# Mutating a nanobody against GroES

The target is GroES from Clostridiales Family XVII Incertae Sedis, a co-chaperonin that caps the GroEL folding chamber.

Target sequence: MELRPLSDHVIIKPIVEEKTVAGIVLPDTAHDQLGRGEVVAVGSGRLLENGTRAQLEVHVGEVVLYAADAGMKVRLENQDYLLLRESDIMAVMAPAKVPA

Starting nanobody: QVQLAESGGGLVQPGGSLRLSCSASGGTSDIVLMGWYRQAPGKQRELVASIAMLLTSATNYADSVKGRFTISRDNVEKRVYLEMNNLKPEDTAVYYCNARKFGIDYWGQGTQVTVSS

The two are predicted to dock like this:
Amino acid sequence: MELRPLSDHVIIKPIVEEKTVAGIVLPDTAHDQLGRGEVVAVGSGRLLENGTRAQLEVHVGEVVLYAADAGMKVRLENQDYLLLRESDIMAVMAPAKVPA
Amino acid sequence: QVQLAESGGGLVQPGGSLRLSCSASGGTSDIVLMGWYRQAPGKQRELVASIAMLLTSATNYADSVKGRFTISRDNVEKRVYLEMNNLKPEDTAVYYCNARKFGIDYWGQGTQVTVSS
């Protein structure tokens, strides 16, 4: 069964960065800012006055920064997702220019 | 570490058809996007088609292939297919399978498609 977001909704899979003792370099007090997630699905866009849809600025596969407390948690097939509006997304992280 | 294996390339006459296949292995449960890129000699690698792998099967196509190429998936086997119809000499290129997981692109070795009279 598929889940298709409507209008300007976006579904992301949160990325949890691991902070080990070797990763002491990052203070845990950064929790008050933004979450990171990978875009899994995007809506068709907000319907415009001329009958067309506004393309969303985010695309499947992009890594985004979102407001940490935004959206609704959605659990599907033992995995947690967040349902957001496009306005809850603050930035898209560009992939590194170095090949994978 | 995701590994991709392509098959189905070859030599075909203009107007002909080919079907490419790509299978993913090695940690495939979080692959969010798979697709096909192509690169002709002296040109940059360009997107041909992509398909979402989680929650939806939304597709995206390059303008030059719309109406002629179709991407599809088998989500159980983590395979994607590219059906190429009405092939033209300008479609000649090495075709690469791509998978995206957590912002990282993984690539196959490529399969040659040659369209020649």
């Amino acid at each position: 069964m598929e889940l298709r977001p409507l209008s300007d909704h976006v579904i992301i899979k949160p990325i949890v960065e691991e902070k080990t003792v070797a990763g002491i370099v990052l203070p845990d007090t950064a929790h008050d800012q933004l979450g990171r997630g990978e875009v899994v699905a995007v809506g068709s866009g907000r319907l415009l006055e001329n009958g067309t849809r506004a393309q969303l600025e985010v695309h499947v596969g992009e890594v985004v920064l979102y407001a940490a407390d935004a959206g609704m948690k959605v659990r599907l097939e033992n995995q947690d997702y967040l349902l957001l509006r496009e306005s809850d997304i603050m930035a898209v992280m560009a992939p590194a220019k170095v090949p994978a | 570490q995701v590994q991709l294996a392509e098959s189905g390339g070859g030599l075909v006459q203009p107007g002909g058809s080919l079907r490419l296949s790509c299978s993913a292995s090695g940690g495939t449960s979080d692959i969010v996007l798979m697709g096909w890129y192509r690169q002709a000699p002296g040109k940059q690698r360009e997107l041909v088609a992509s398909i979402a792998m989680l929650l939806t099967s939304a597709t995206n196509y390059a303008d030059s292939v719309k109406g002629r190429f179709t991407i599809s998936r088998d989500n159980v086997e983590k395979r994607v297919y590219l059906e190429m119809n009405n092939l033209k000499p300008e479609d000649t290129a090495v075709y690469y399978c791509n998978a995206r997981k957590f912002g990282i692109d993984y690539w196959g070795q490529g399969t040659q498609v040659t369209v020649s009279s």

The site centred on target strand residues Ile11, Glu38, Val40 and Tyr81, flanked by the N-terminal segment and Val60 and Gly61. The nanobody reached it mainly through its three binding loops, CDR1 to CDR3. Numbering is sequential along each chain, not an antibody scheme.

All structures and binding outcomes were computed, not measured. Every mutation was in the nanobody, and each variant was built from and compared with the incumbent, the best design so far.

## Leu33 to Tyr, Leu55 to Ile, Ser57 to Ile, Asp105 to Asn

This variant brought a large predicted loss and could not be placed reliably. In CDR2, Leu55 had rested against target Ile11, Val40 and Tyr81, and Ser57 had hydrogen-bonded to target Glu2. Isoleucine has no hydroxyl for that bond, but no single mutation could be blamed.

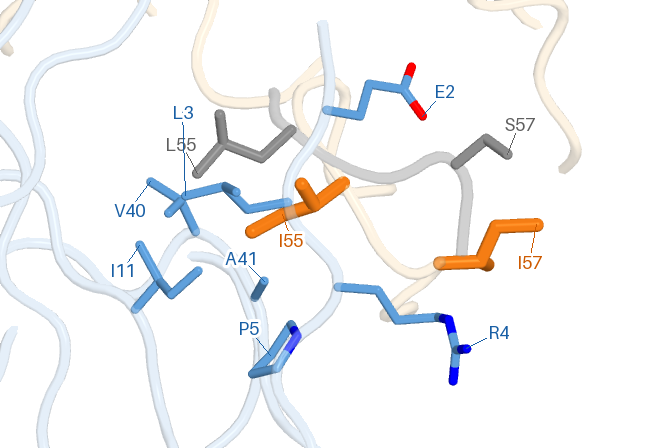
Leu55 to Ile and Ser57 to Ile near target Glu2, Ile11 and Val40, with old side chains gray, new ones orange and target residues blue. The close-ups each come from a single predicted structure, whose polar contacts are dashed; only those that persist from model to model count as bonds in the text.

## Val32 to Ile, Leu33 to Ile, Ser57 to Glu, Phe102 to Met

Predicted affinity was far lower, with no dependable pose. In CDR1, Val32 had touched target Glu38 and Val40, and Leu33 target Val60; in CDR3, Phe102 had met target Ile15. Besides reshaping these contacts, the variant may have set Glu57 against the like charge of target Glu2.

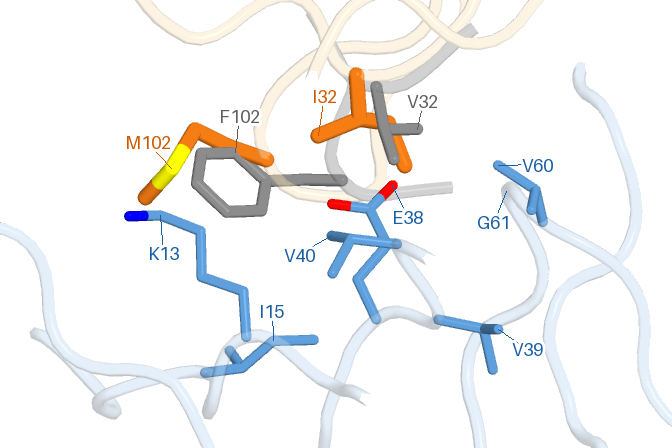
Val32 to Ile and Phe102 to Met near target Ile15, Glu38 and Val40.

## Leu33 to Ile, Leu54 to Phe, Leu55 to Ala, Thr56 to Ser

The predicted loss was large, and the binding mode uncertain. Leu54 and Leu55 had both covered target Val40, while Thr56 lay against target Arg4. Enlarging one leucine and shortening its neighbour plausibly spoiled the fit of CDR2.

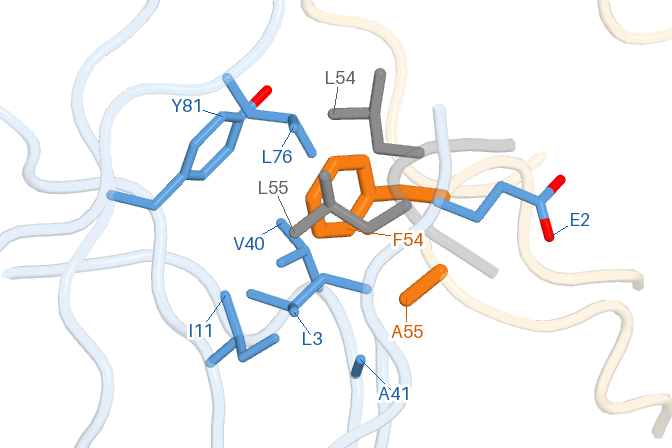
Leu54 to Phe and Leu55 to Ala near target Ile11, Val40 and Tyr81.

## Thr56 to Val, Arg100 to Leu, Lys101 to Phe, Ile104 to Leu

These mutations left predicted affinity much lower and the pose unresolved. Arg100 had leaned on target Gly61, and Lys101 had grazed target Glu38. Removing their positive charges near an acidic residue may have contributed.

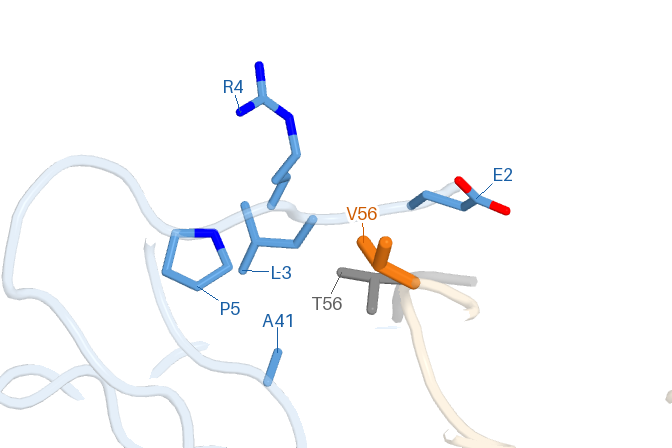
Thr56 to Val near target Leu3 and Arg4.

## Asp30 to Glu, Leu55 to Phe

The pair gave a predicted loss, without a trustworthy pose. Asp30, in CDR1, had formed a salt bridge with target Lys13. Glutamate keeps the charge but reaches farther, while phenylalanine adds bulk at 55; their effects could not be separated.

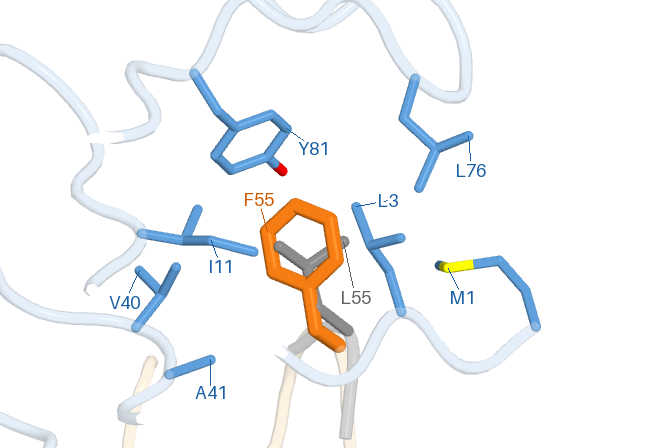
Leu55 to Phe near target Ile11, Val40 and Tyr81.

## Leu33 to Phe, Arg100 to Tyr

Predicted affinity was sharply lower, and no reliable complex emerged. The original residues had met adjacent target residues, Val60 and Gly61, where two rigid rings may have been hard to accommodate.

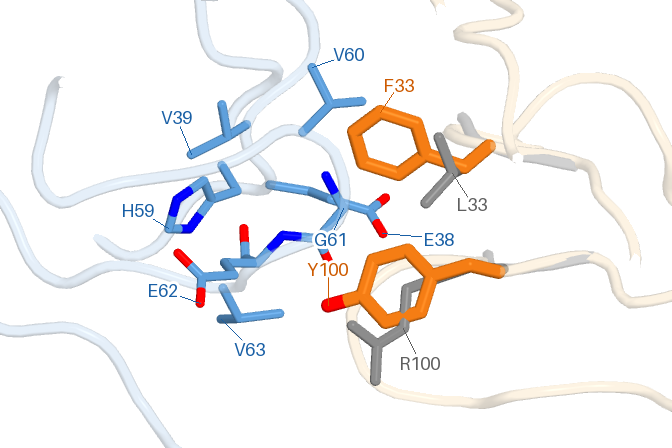
Leu33 to Phe and Arg100 to Tyr, overlaid on the incumbent's pose near target Val60 and Gly61.

## Val32 to Leu, Arg100 to Thr

A large predicted loss followed, with placement again uncertain. Leucine might have crowded target Glu38 and Val40, or threonine might have fallen short of target Gly61.

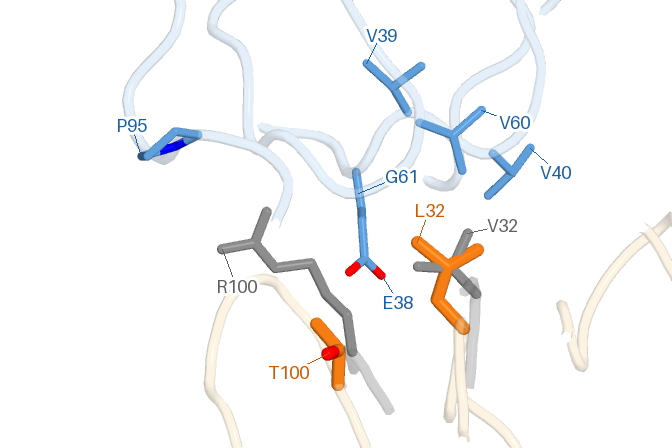
Val32 to Leu and Arg100 to Thr near target Glu38, Val40 and Gly61.

## Arg100 to Tyr, Gly103 to Glu

This variant had far lower predicted affinity and no credible pose. The backbone of Gly103 had hydrogen-bonded to target Glu38. Glutamate there would restrict the loop and bring like charges together, although Tyr100 could also have been responsible.

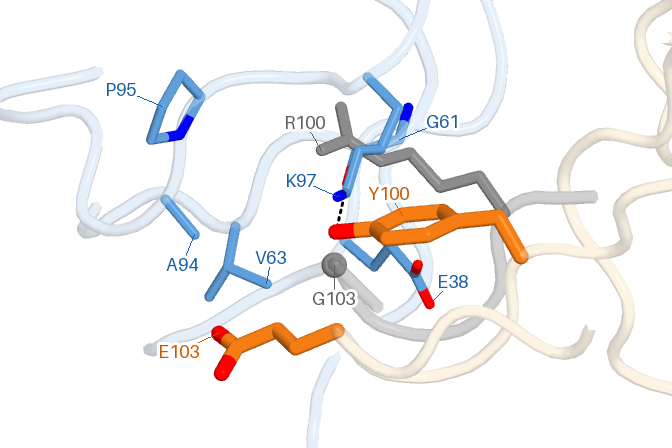
Arg100 to Tyr and Gly103 to Glu near target Glu38 and Gly61.

## Asp30 to Leu, Val32 to Ile

Predicted affinity was lower, and the pose was unclear. Leucine could not keep the salt bridge to target Lys13, and isoleucine added bulk beside target Glu38 and Val40. Either may have mattered.

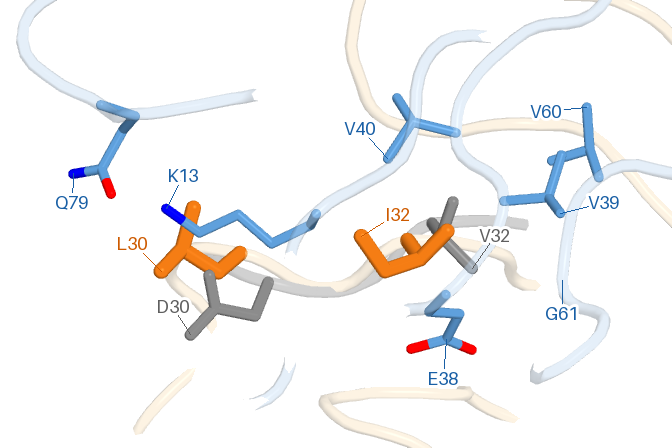
Asp30 to Leu and Val32 to Ile near target Lys13, Glu38 and Val40.

## Asp105 to Met

This mutation produced a predicted gain and was carried forward. Asp105, in CDR3, had made no consistent contact, whereas methionine lay against Ala96 and Val98 in the target's C-terminal tail. Nanobody framework residue Gln39 also gained a hydrogen bond to the backbone of target Ala100. A flexible, nonpolar side chain probably suited this tail better than a charged one, which is costly to bury.

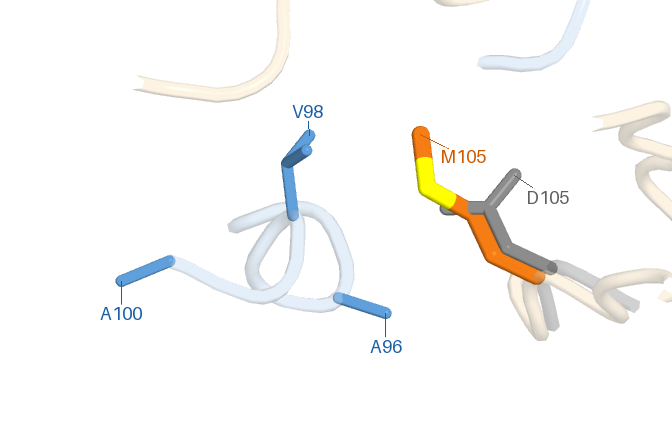
Asp105 to Met near target Ala96, Val98 and Ala100.

## Leu55 to Trp, Thr56 to Trp, Phe102 to Tyr, Gly103 to Trp

Predicted affinity was lower. Trp55 extended to target Ala41, Val74 and Leu76, Tyr102 touched target Ile15, and Trp103 reached target Val63. However, the backbone hydrogen bond to target Leu3 shifted from position 55 to 56, position 103 lost its bond to target Glu38, and the nanobody's Gln39 bond disappeared. The broader packing perhaps came at the expense of backbone fit.

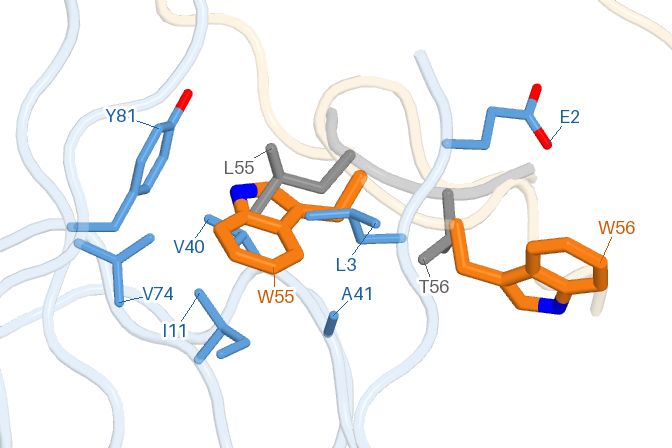
Leu55 to Trp and Thr56 to Trp near target Leu3, Val40, Val74 and Tyr81.

## Val32 to Ala, Arg100 to His, Phe102 to Leu, Ile104 to Lys

With higher predicted affinity, this variant became the incumbent. His100 kept arginine's contact with target Gly61 and added a hydrogen bond to its backbone. Leu102 retained the backbone bond to target Glu38 and gained packing against target Lys13. Ala32 touched target Glu38 but no longer Val40, and Lys104 made no lasting contact.

Elsewhere, the backbone of nanobody Ser29 bonded to target Gln79, while the Asp30 salt bridge and the Gln39 and Ser57 hydrogen bonds were lost. Those interactions were evidently dispensable here. Smaller side chains may have let the loops settle better, though no mutation was tested alone.

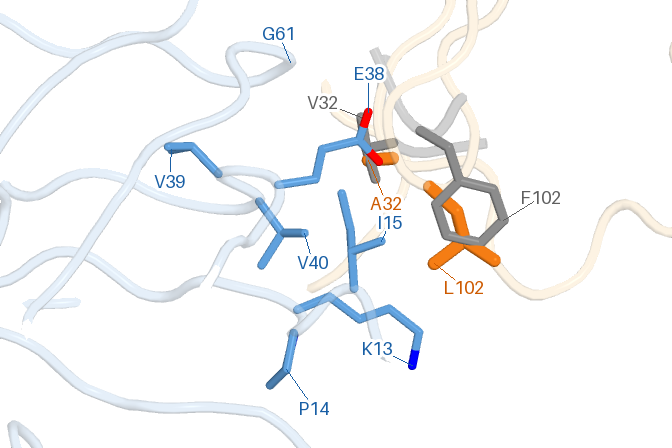
Val32 to Ala and Phe102 to Leu near target Lys13, Glu38 and Val40.

## Leu55 to Ala

The outcome was a predicted loss. Alanine preserved the backbone hydrogen bond to target Leu3 but gave up leucine's packing against target Leu3, Ile11, Val40 and Tyr81. Nanobody Ser57 regained hydrogen bonding to target Glu2, apparently without compensating. As a lone mutation, this was good evidence that side-chain packing at 55 mattered.

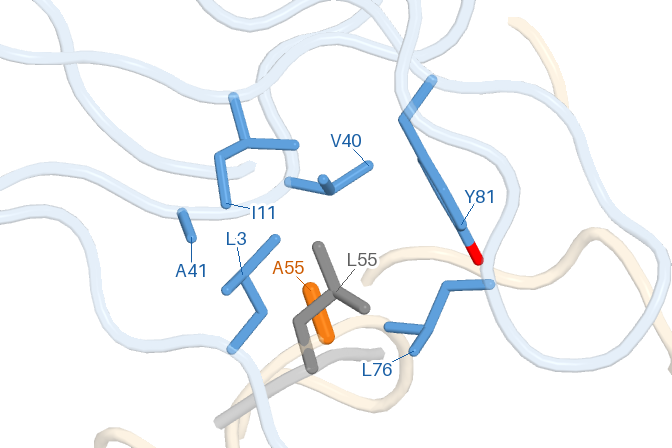
Leu55 to Ala near target Leu3, Ile11, Val40 and Tyr81.

## Ala52 to Ser, Leu55 to Val, Ser57 to Gly, Leu102 to Ile

Predicted affinity was much lower, with no settled pose. Valine and isoleucine branch close to the backbone, which may have disturbed the main-chain bonds from 55 to target Leu3 and from 102 to target Glu38. Ala52 and Ser57 had only brushed the target, but their mutations could not be excluded.

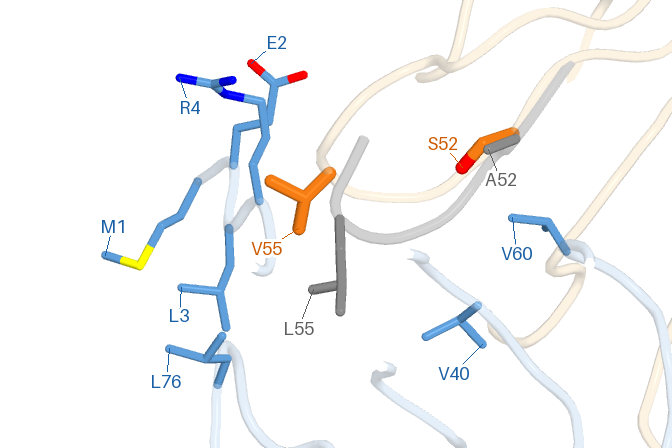
Ala52 to Ser and Leu55 to Val, overlaid on the incumbent's pose near target Leu3, Val40 and Val60.

## Ala52 to Met

This mutation alone caused a large predicted loss and left the pose in doubt. Ala52, in CDR2, had sat at the edge of contact with target Val40 and Val60. Methionine probably needed more room than was available: a light contact need not mean an empty cavity.

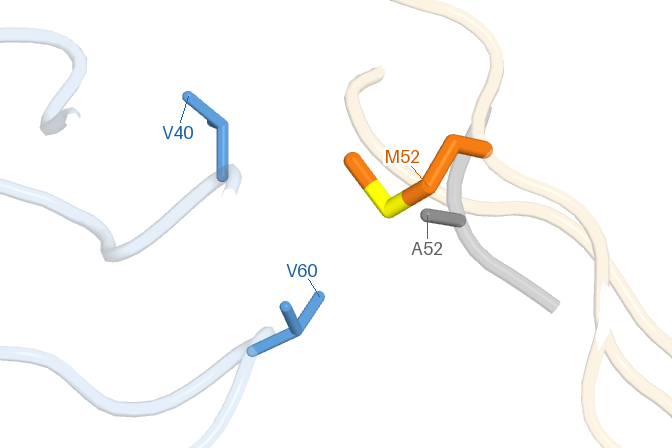
Ala52 to Met near target Val40 and Val60.

## Asp30 to Pro, His100 to Arg, Leu102 to Phe, Lys104 to Glu

Together these gave lower predicted affinity. Arg100 lacked histidine's hydrogen bond to target Gly61, Phe102 exchanged target Lys13 for Ile15 and Glu38, and Pro30 only skimmed target Lys13. Glu104 made no stable contact. The backbone bonds from nanobody Ser29 and Gly103 also vanished, so lost hydrogen bonding may have outweighed the new packing.

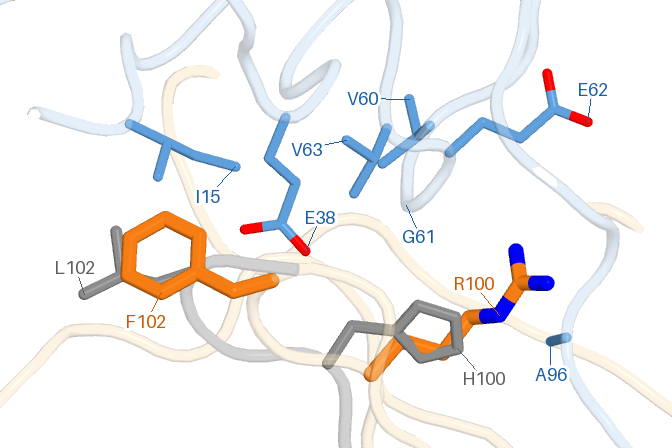
His100 to Arg and Leu102 to Phe near target Ile15, Glu38 and Gly61.

## Leu55 to Phe, Lys101 to Arg

A predicted gain made this the new incumbent. Phe55 kept leucine's packing and its backbone bond to target Leu3, while also reaching target Ala41, Val74 and Leu76. Nanobody Leu54 gained contact with target Tyr81, although the Ser29 bond was lost. Arg101, like lysine, only grazed target Glu38.

Fuller coverage of the hydrophobic patch was the likelier explanation, though it was not isolated. Phe55 had earlier accompanied a predicted loss, suggesting that Glu30 or the different background mattered then.

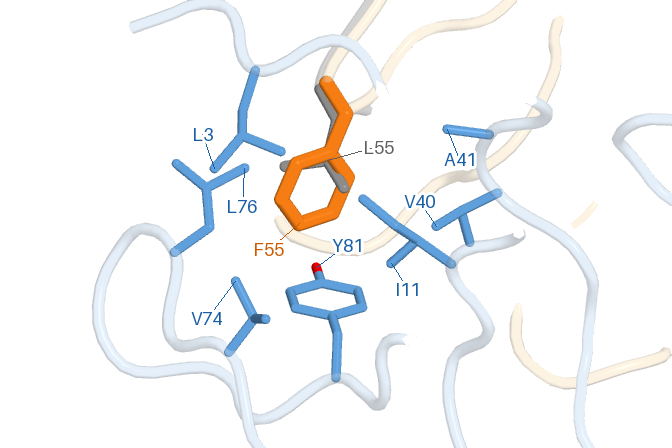
Leu55 to Phe near target Ile11, Val40, Val74, Leu76 and Tyr81.

## Leu54 to Ile, His100 to Tyr

Predicted affinity was far lower, and the model found no convincing pose. Leu54 had lain against target Val40 and Tyr81, and His100 had bonded to target Gly61. Isoleucine's different branching or tyrosine's longer reach could have disrupted either contact.

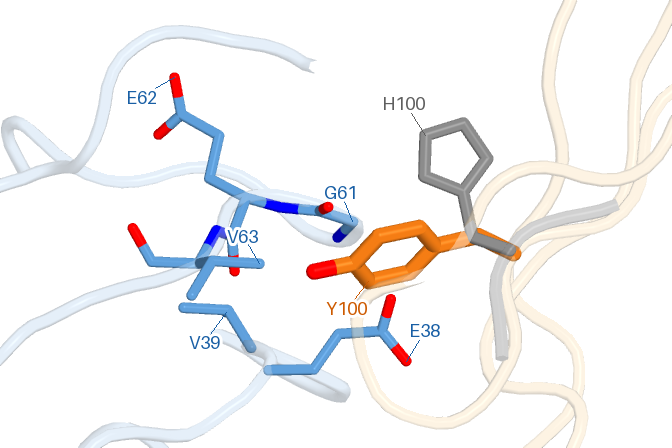
His100 to Tyr, overlaid on the incumbent's pose near target Glu38, Gly61 and Val63.

## What this target wants

The best design carried Ala32, Phe55, His100, Arg101, Leu102, Lys104 and Met105. Its predicted affinity was far higher than the starting design's, and its interface was modelled with confidence.

Final nanobody: QVQLAESGGGLVQPGGSLRLSCSASGGTSDIALMGWYRQAPGKQRELVASIAMLFTSATNYADSVKGRFTISRDNVEKRVYLEMNNLKPEDTAVYYCNAHRLGKMYWGQGTQVTVSS

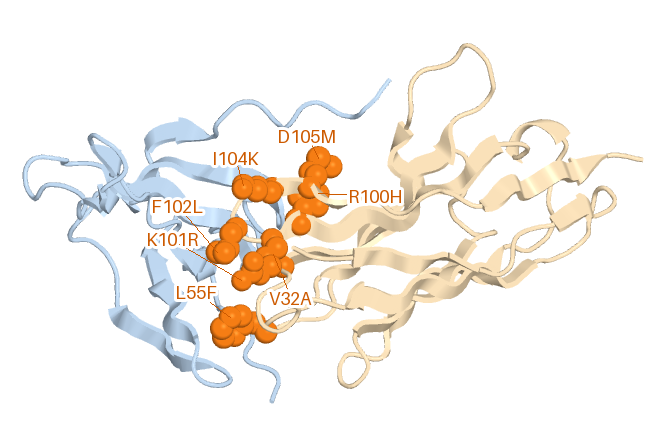
The final complex, with the target pale blue, the nanobody pale orange and side chains that differ from the start as orange spheres.

The predictions favored a substantial hydrophobic side chain at nanobody position 55, with phenylalanine covering the patch around target Ile11, Val40 and Tyr81 while bonding through its backbone to target Leu3. Leu54 flanked it, small alanines sat at 32 and 52, and Leu33 met target Val60.

In CDR3, they favored a compact hydrogen-bonding residue at 100 facing target Gly61, with Leu102 and Gly103 presenting their backbones to target Glu38. Nonpolar Met105 suited the target's tail, which framework Tyr37, Arg45 and Trp107 also contacted.

The clearest things to avoid were truncation at 55 and bulk at 52. Replacing Leu33, Leu54 or Gly103, or putting tyrosine at 100, always accompanied predicted losses, but only alongside other mutations, so those warnings were less certain.